Changing a minibinder against NADP oxidoreductase

The target is NADP oxidoreductase from Enterobacteriaceae, possibly a single domain of it.

Target sequence: MKRIGIVEVDTRTELLVRVIFKAMPDAQVFLSIGSGETAQRLAREYPCWTLDSHQAVVDEADIIFTNTNRHALVELARCIRLRRTQTLISLAAGIQLRELQQLFNHADCVRLLLATVNESGEPTAILTTVNEEIINLFSLSGPVSMISNESDFNMIEMHQ

Starting binder: MTPADMRELKRLKREYKKLLIDYFQLKEDMRRFGQEDDGALNIKKERMEIRLAEIMGMINALQ

Folding the sequences together gives this model.
């Protein structure tokens, strides 16, 4: 069973949490405390755990999600330490895979876009990885497209 | 802009987003399976490019 950490929770995190629990109803999901009303609301609505720090979340997780801007991402990289067995999945717009890998050089880094392209609101997961474990996770919740060419990924992101 | 124009604009933008994903997925598959010189797949790719341009033109005409 994969343990999921989410650091720097915002309004887009609710969609991610729904996707995760649709894919894995028994998922263990950890949220960093201090992410405000969104994190507290999610912990009431889903079986999520709030932990006292980003590092506490990282320590519990196999897969770590973040969704933040460049400045906050740099600060996050300074305050957490990832392990080589971990995957960091970034929803941050415009932050290139090379930059992620430089900031978090111990972990495997992946970019994710949750694109709502149909009227149902069911997102398509657009991923920069060929890692079967990650692809299979999102495939359980909805459509998946693997786009390894980052300029193509960026073009899709720009039209969201 | 009329309510009908607003609905059509929303529909066109949704169609564009979906087609763009499908287009780049096709390009990715062609590269991964060594099919970049396949005539039929290149015709399909070109038709998607034409349709993407058509949708963008329609979007621009409504804005």
């Amino acid at each position: 069973m994969k343990r999921i950490g989410i650091v720097e929770v915002d309004t887009r995190t609710e969609l991610l949490v729904r996707v995760i629990f649709k894919a894995m109803p028994d998922a263990q999901v950890f949220l960093s405390i201090g992410s405000g009303e969104t994190a507290q609301r999610l912990a009431r609505e889903y079986p999520c755990w709030t932990l006292d720090s980003h590092q506490a979340v990282v320590d519990e997780a196999d897969i770590i999600f973040t969704n933040t801007n460049r400045h906050a991402l740099v600060e996050l990289a300074r305050c957490i330490r990832l392990r080589r067995t971990q995957t960091l999945i970034s929803l941050a717009a415009g932050i290139q895979l090379r930059e992620l890998q430089q900031l978090f050089n111990h972990a495997d880094c992946v970019r994710l876009l949750l694109a709502t392209v149909n009227e149902s609101g069911e997102p398509t997961a657009i991923l920069t990885t060929v890692n079967e474990e990650i692809i299979n996770l999102f495939s359980l919740s909805g459509p998946v497209s693997m786009i390894s060419n980052e300029s193509d990924f960026n073009m899709i992101e720009m039209h969201q | 802009m009329t309510p009908a124009d607003m609905r059509e604009l929303k529909r066109l933008k949704r169609e564009y987003k979906k087609l763009l994903i499908d287009y780049f997925q096709l390009k990715e598959d062609m590269r991964r399976f060594g099919q970049e010189d396949d005539g039929a797949l290149n015709i399909k790719k070109e038709r998607m490019e034409i349709r993407l341009a058509e949708i963008m033109g329609m979007i621009n005409a409504l804005q």

All structures and outcomes here are computed predictions, not laboratory measurements.

Q: True or false: Y23F with F24A weakens the starting binder's predicted binding.

A: False, it strengthens. On the binder's first helix, Phe24 lay against target Asp152, Met155 and Ile156; Ala24 meets Ile147 and Asp152. Position 23 has no steady contact either way. A smaller residue may seat better, though neither change is tested alone. This candidate becomes the template, the best design so far, on which later changes are made and judged.

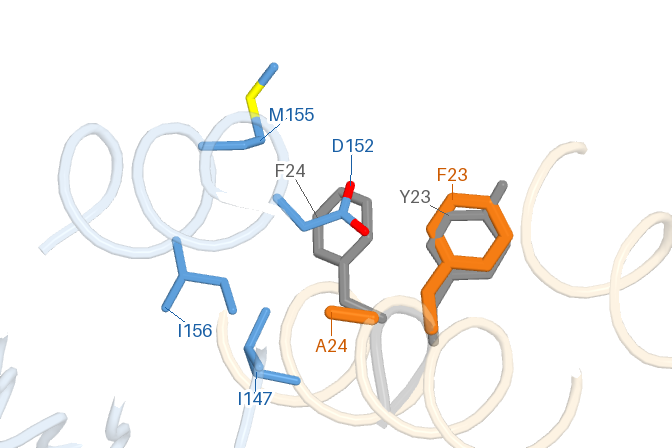
F24A and Y23F near target Ile147, Asp152, Met155 and Ile156, with old side chains gray, new ones orange and target residues blue. Throughout, dashed lines are the polar contacts of just the one model drawn; the text goes by what most predictions agree on, which may be fewer bonds.

Q: Which way does predicted binding move with L20A, A24E and K27E?

A: Sharply downward. The binder shifts pose: Ala20 leaves the target's Met155, Ile156 and His159 for Arg84 and Thr85, and Glu24 pairs with target Arg83. Lys27's salt bridge to target Asp152 disappears. That aspartate plausibly repels both new glutamates.

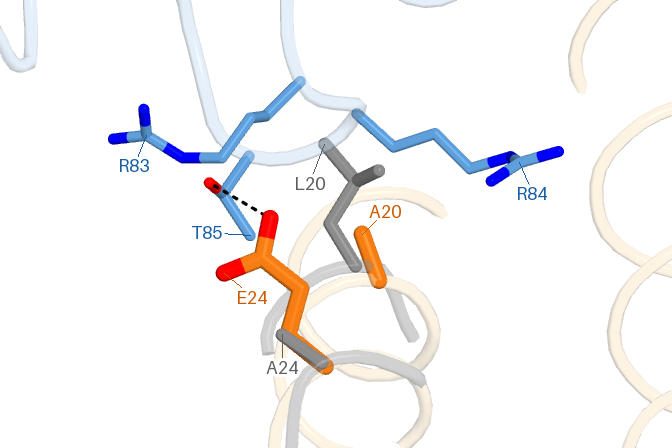
A24E and L20A by target Arg83, Arg84 and Thr85, with the old binder overlaid on the new pose.

Q: With R14I and M56F, is the binder predicted to become less sticky?

A: No, about equally sticky. Ile14 keeps Arg14's contact with target Val117 but loses Asn118. Position 56, on the second helix, only grazes target His159 either way. The template stays.

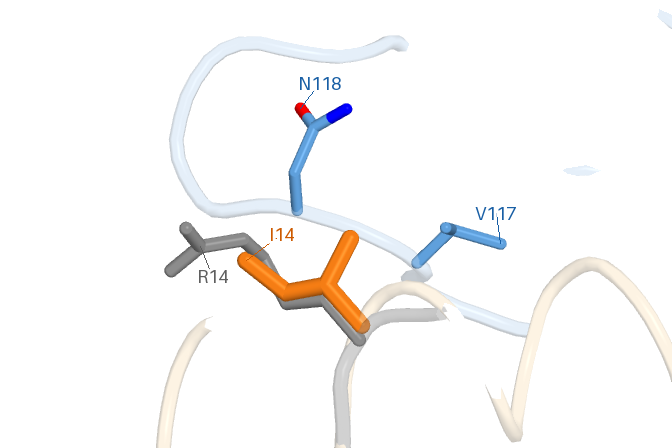
R14I beside target Val117 and Asn118.

Q: How do L20I, I21W and A24V look for modelled binding?

A: Poor; it deteriorates. Ile20 loses target His159, while Trp21 adds target Val117 and Ser145, and Val24 adds Ile156. The binder's Arg14 and Lys18 leave Val117, and its Glu28 nears the like-charged Asp152. Extra bulk may nudge the helix out of place.

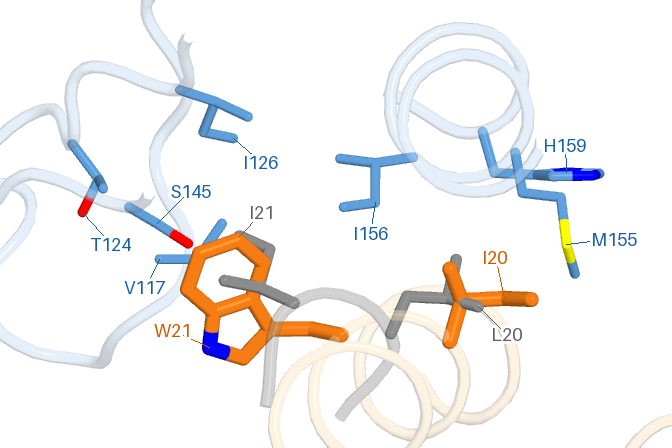
I21W and L20I among target Val117, Ile126, Ile156 and His159.

Q: Briefly, how do K18E and K27L affect predicted binding?

A: They erode it severely. Glu18 still touches target Val117, but Leu27 cannot replace Lys27's salt bridge to target Asp152, and the binder's Ala24 loses that aspartate too. Removing positive charge probably suits this acidic surface badly.

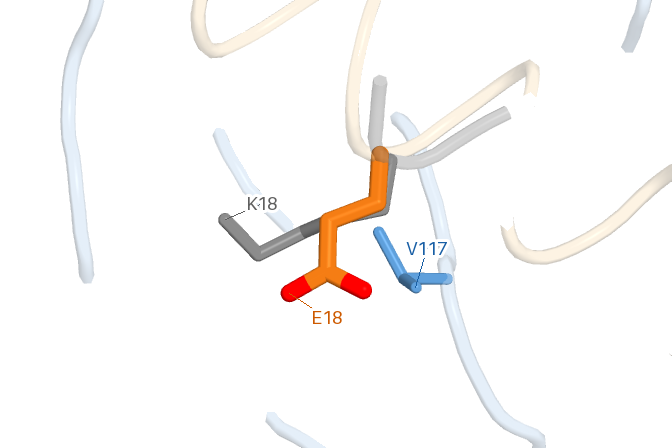
K18E beside target Val117.

Q: True or false: Y16Q with K18F weakens predicted binding.

A: True. Gln16 still meets target His159 and Phe18 still meets Val117, but the binder's Leu20 loses target Ile156. Glutamine may support the histidine less well than tyrosine's ring.

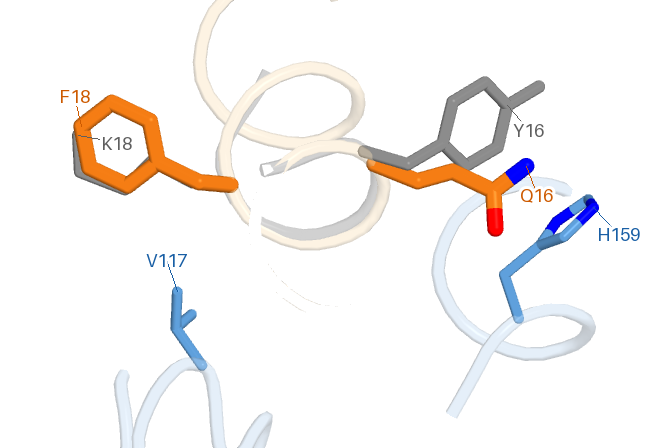
Y16Q and K18F with target His159 and Val117.

Q: In which direction do Y16L and K17Q take expected binding?

A: Far downward. In the template, Tyr16 rests on target His159, while Lys17 only brushes Thr116, His159 and Gln160. This candidate cannot be placed reliably, so no new contacts explain the drop.

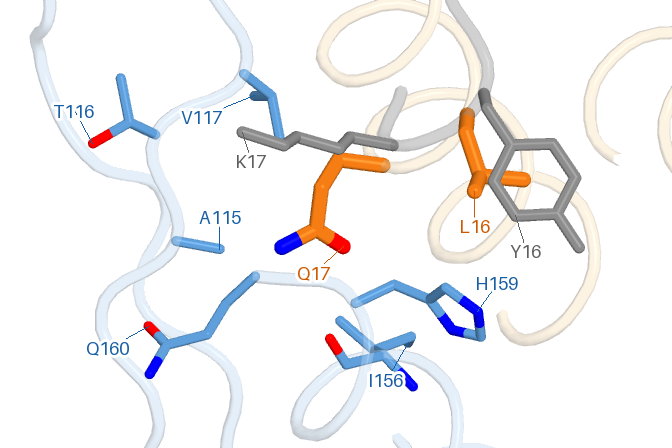
K17Q and Y16L near target Thr116, His159 and Gln160.

Q: Do A4E, D5Q and K17L make the modelled binder less sticky?

A: No, stickier. Where Lys17 made glancing contact, Leu17 settles against target Val117, Ile156, His159 and Gln160, and the binder's Gln25 gains packing against Ser145. A hydrophobic side chain plausibly suits this partly nonpolar patch. Positions 4 and 5 make no steady contact, but their share is untested. All three changes enter the template.

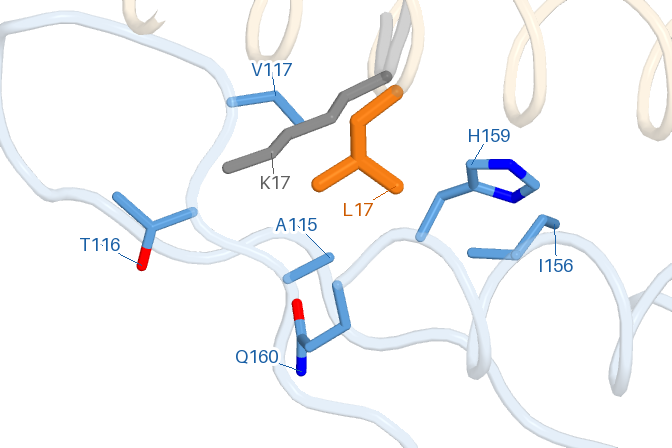
K17L among target Val117, Ile156, His159 and Gln160.

Q: What is the predicted outlook for I21L, E28K and M56E?

A: Very poor; binding falls steeply. Leu21 keeps target Ile126 and Ile156 and adds Ser145 and Ile147, while Glu56 has no steady partner. Lys28 forfeits Glu28's hydrogen bonds to the backbone and side chain of target Ser148, a likely cost since lysine's charged tip cannot accept them. The binder's Gln25 and Arg32 also lose their contacts.

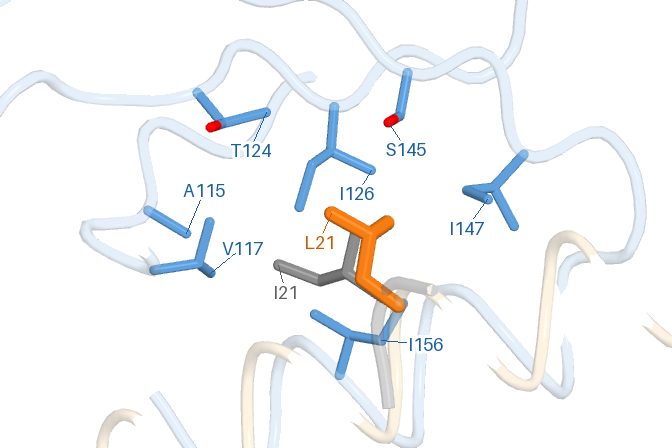
I21L near target Ile126, Ser145, Ile147 and Ile156.

Q: What do Y16F, L20Q and R31K do to computed binding?

A: They erode it greatly. Phe16 keeps target His159, and Lys31 gives up only faint contacts. Gln20 loses target Met155 and Ile156, and the binder's Leu17 slips off Ile156 and Gln160. A polar amide seems ill suited to this greasy spot.

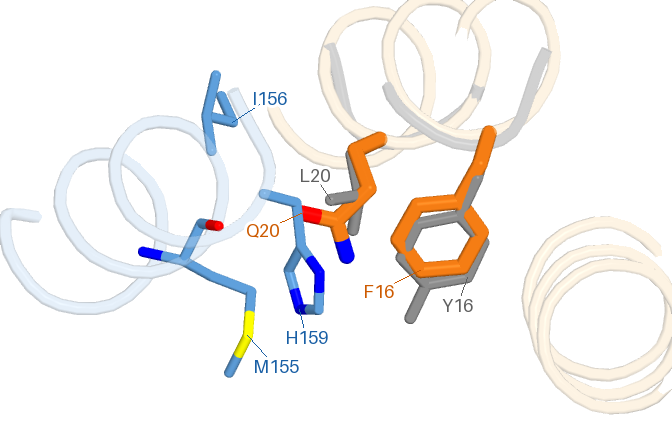
L20Q and Y16F by target Met155, Ile156 and His159.

Q: True or false: L20V with K27L lowers predicted affinity.

A: True. The shorter Val20 holds target Met155 and Ile156 but misses His159, and Leu27 again gives up the salt bridge to Asp152. Either loss could be responsible.

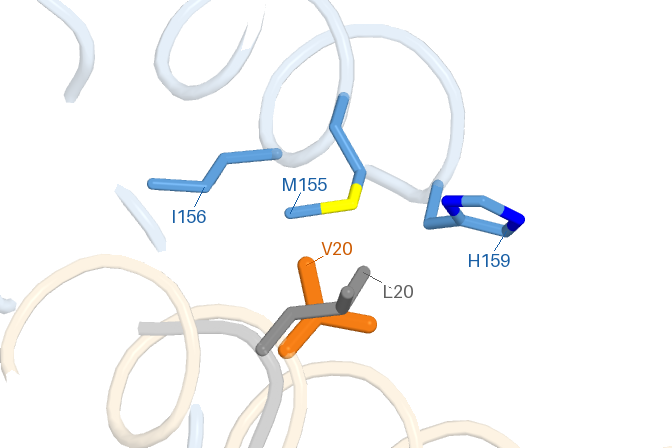
L20V by target Met155, Ile156 and His159.

Q: For K27R with E28D, which way does modelled binding go?

A: Downward. Arg27 preserves the bridge to target Asp152, and Asp28 the hydrogen bonds to Ser148. But the shorter acid loses target Met146, as does the binder's Arg32, suggesting that length matters alongside charge.

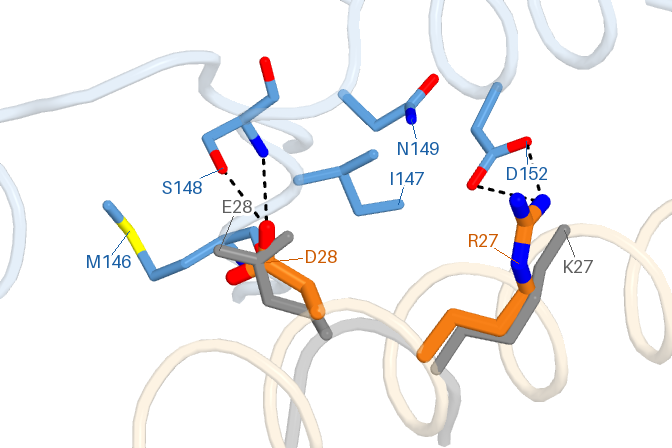
E28D and K27R near target Met146, Ser148 and Asp152.

Q: Is a binder with R14Y and L17Y expected to be less sticky?

A: Yes, less sticky. Tyr14 still touches target Glu119 but lacks the salt bridge that Arg14 makes in this template. Tyr17 adds target Ala115 and Thr116, and the binder's Lys10 and Arg31 form new salt bridges. These contacts do not readily explain the decline.

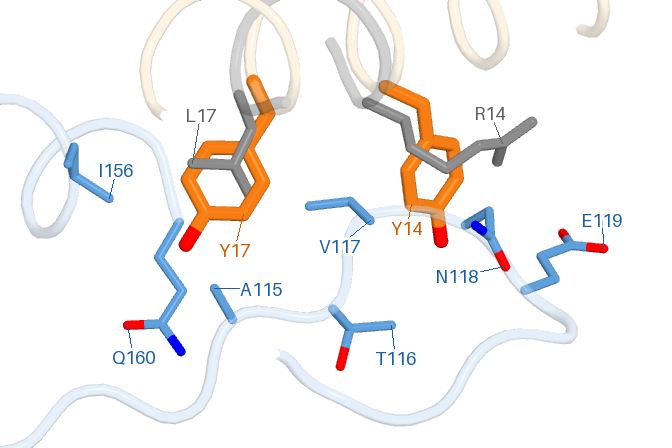
L17Y and R14Y by target Ala115, Thr116, Val117 and Glu119.

Q: How does predicted binding look with R14T and K18F?

A: Unremarkable, essentially unchanged. Thr14 keeps only target Val117, while Phe18 spreads across Ala115, Thr116 and Val117, and the binder's Leu17 loses Val117. The ring's wider contact may offset the lost Glu119 bridge, or that bridge may matter little. The template stays.

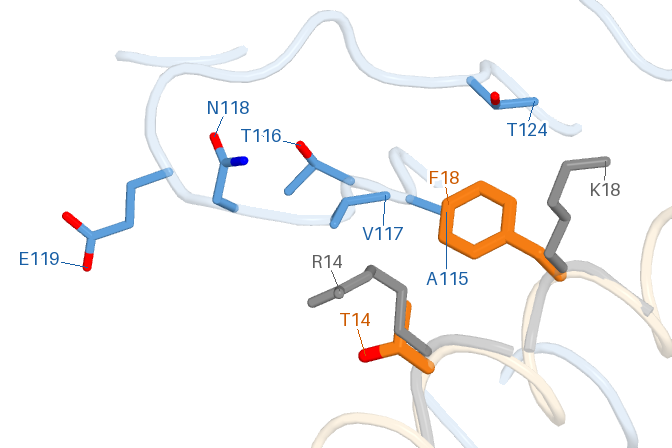
K18F and R14T along the target from Ala115 to Glu119.

Q: Briefly, how do L17K, K18Q and A24E alter expected binding?

A: They erode it badly, leaving no trustworthy pose. Lys17 undoes the leucine that lay on target Val117 and Ile156, Gln18 removes a positive charge, and Glu24 puts an acid where alanine faced target Asp152. Any of these could contribute.

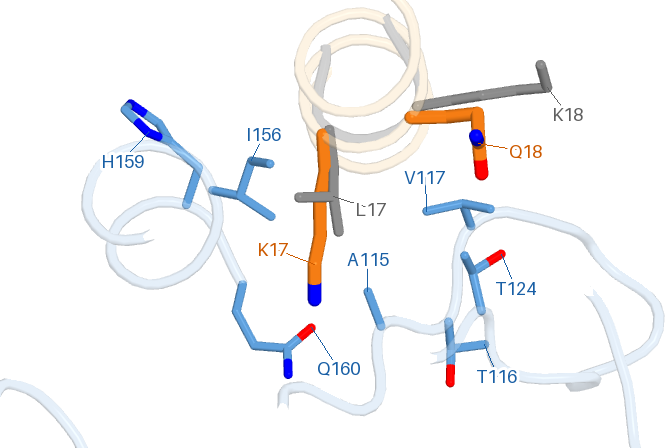
L17K and K18Q overlaid on the template's pose, near target Val117, Ile156 and His159.

Q: True or false: L17F, R31Y and R32V together weaken predicted binding.

A: True. Phe17 keeps leucine's partners and adds target Ala115, but Tyr31 has no steady contact and Val32 loses Arg32's hold on target Met146. As with Tyr17, a ring touches more without an overall gain, though the other changes cloud its role.

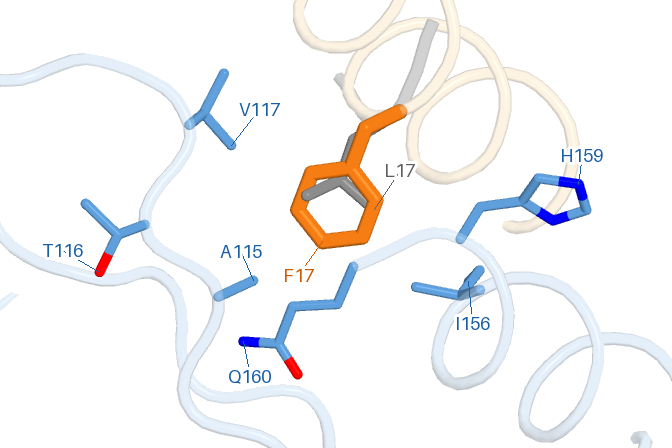
L17F among target Ala115, Val117, Ile156 and His159.

Q: Which direction does computed binding take with R14K, I21A and E28P?

A: Steeply downward, with no dependable pose. Ala21 probably cannot fill isoleucine's place against target Ile126 and Ile156. Pro28 lacks the carboxylate that bonded to target Ser148 and may kink the helix. Lys14 at least keeps its charge.

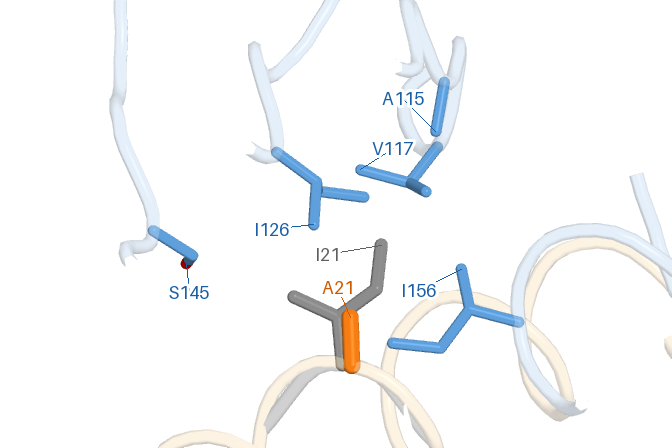
I21A overlaid on the template's pose, by target Ile126 and Ile156.

Q: Do R14A, K18F and Q25A leave the binder less sticky in the prediction?

A: No, about as sticky. Ala14 barely reaches target Val117 and Ala25 loses the hydrogen bond to target Ser145, while Phe18 again covers Ala115 through Val117. Arg14 and Gln25 appear dispensable, at least alongside Phe18. The template stays.

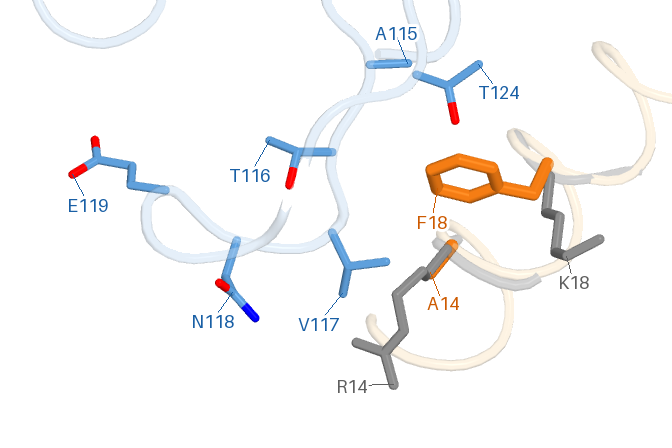
K18F and R14A along the target from Ala115 to Glu119.

Q: How do L20K, I21W and Q25F look for predicted binding?

A: Very poor; it drops greatly, and the binder's placement is uncertain. Lys20 brings charge to where leucine met target Met155 and Ile156. Trp21 and Phe25 may crowd the target strands carrying Ile126 and Ser145.

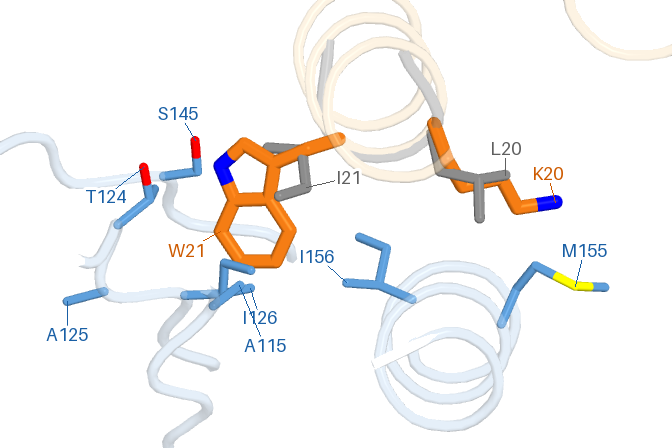
I21W and L20K overlaid on the template's pose, near target Ile126, Met155 and Ile156.

The best design carries A4E, D5Q, K17L, Y23F and F24A. It has a confidently modelled interface and is predicted to bind far better than the start.

Final binder: MTPEQMRELKRLKREYLKLLIDFAQLKEDMRRFGQEDDGALNIKKERMEIRLAEIMGMINALQ

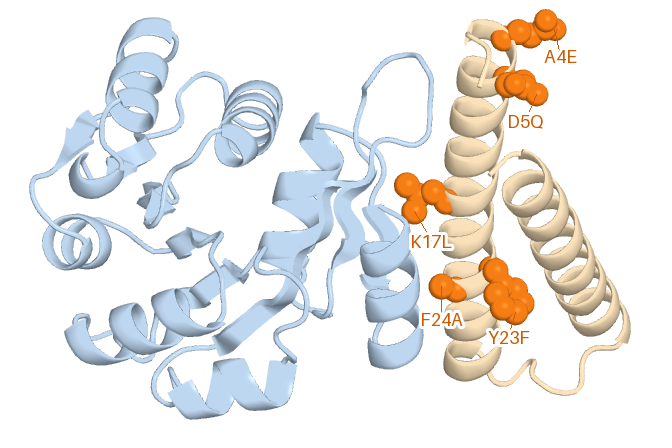
The final complex, with the target pale blue, the binder pale orange and changed side chains as orange spheres.

Q: What does this target want from a binder?

A: The predictions favor one helix with an aliphatic center: Leu17, Leu20 and Ile21 against the target's Val117, Ile126, Met155, Ile156 and His159, with Tyr16 also on His159. Further along the binder, they favor a small Ala24, a positive Lys27 for target Asp152, a full-length Glu28 for Ser148, and Arg32 against Met146. Binder positions 14 and 25 seem more tolerant, and position 18 can take lysine or phenylalanine.

The predictions disfavor polar or shortened side chains at binder position 20, tryptophan or alanine at 21, acids at 18, 24 or 27, and losing the charge at 27 or the glutamate at 28. Extra contacts from larger rings do not reliably help. Because every candidate combines changes, each single-position preference remains an inference.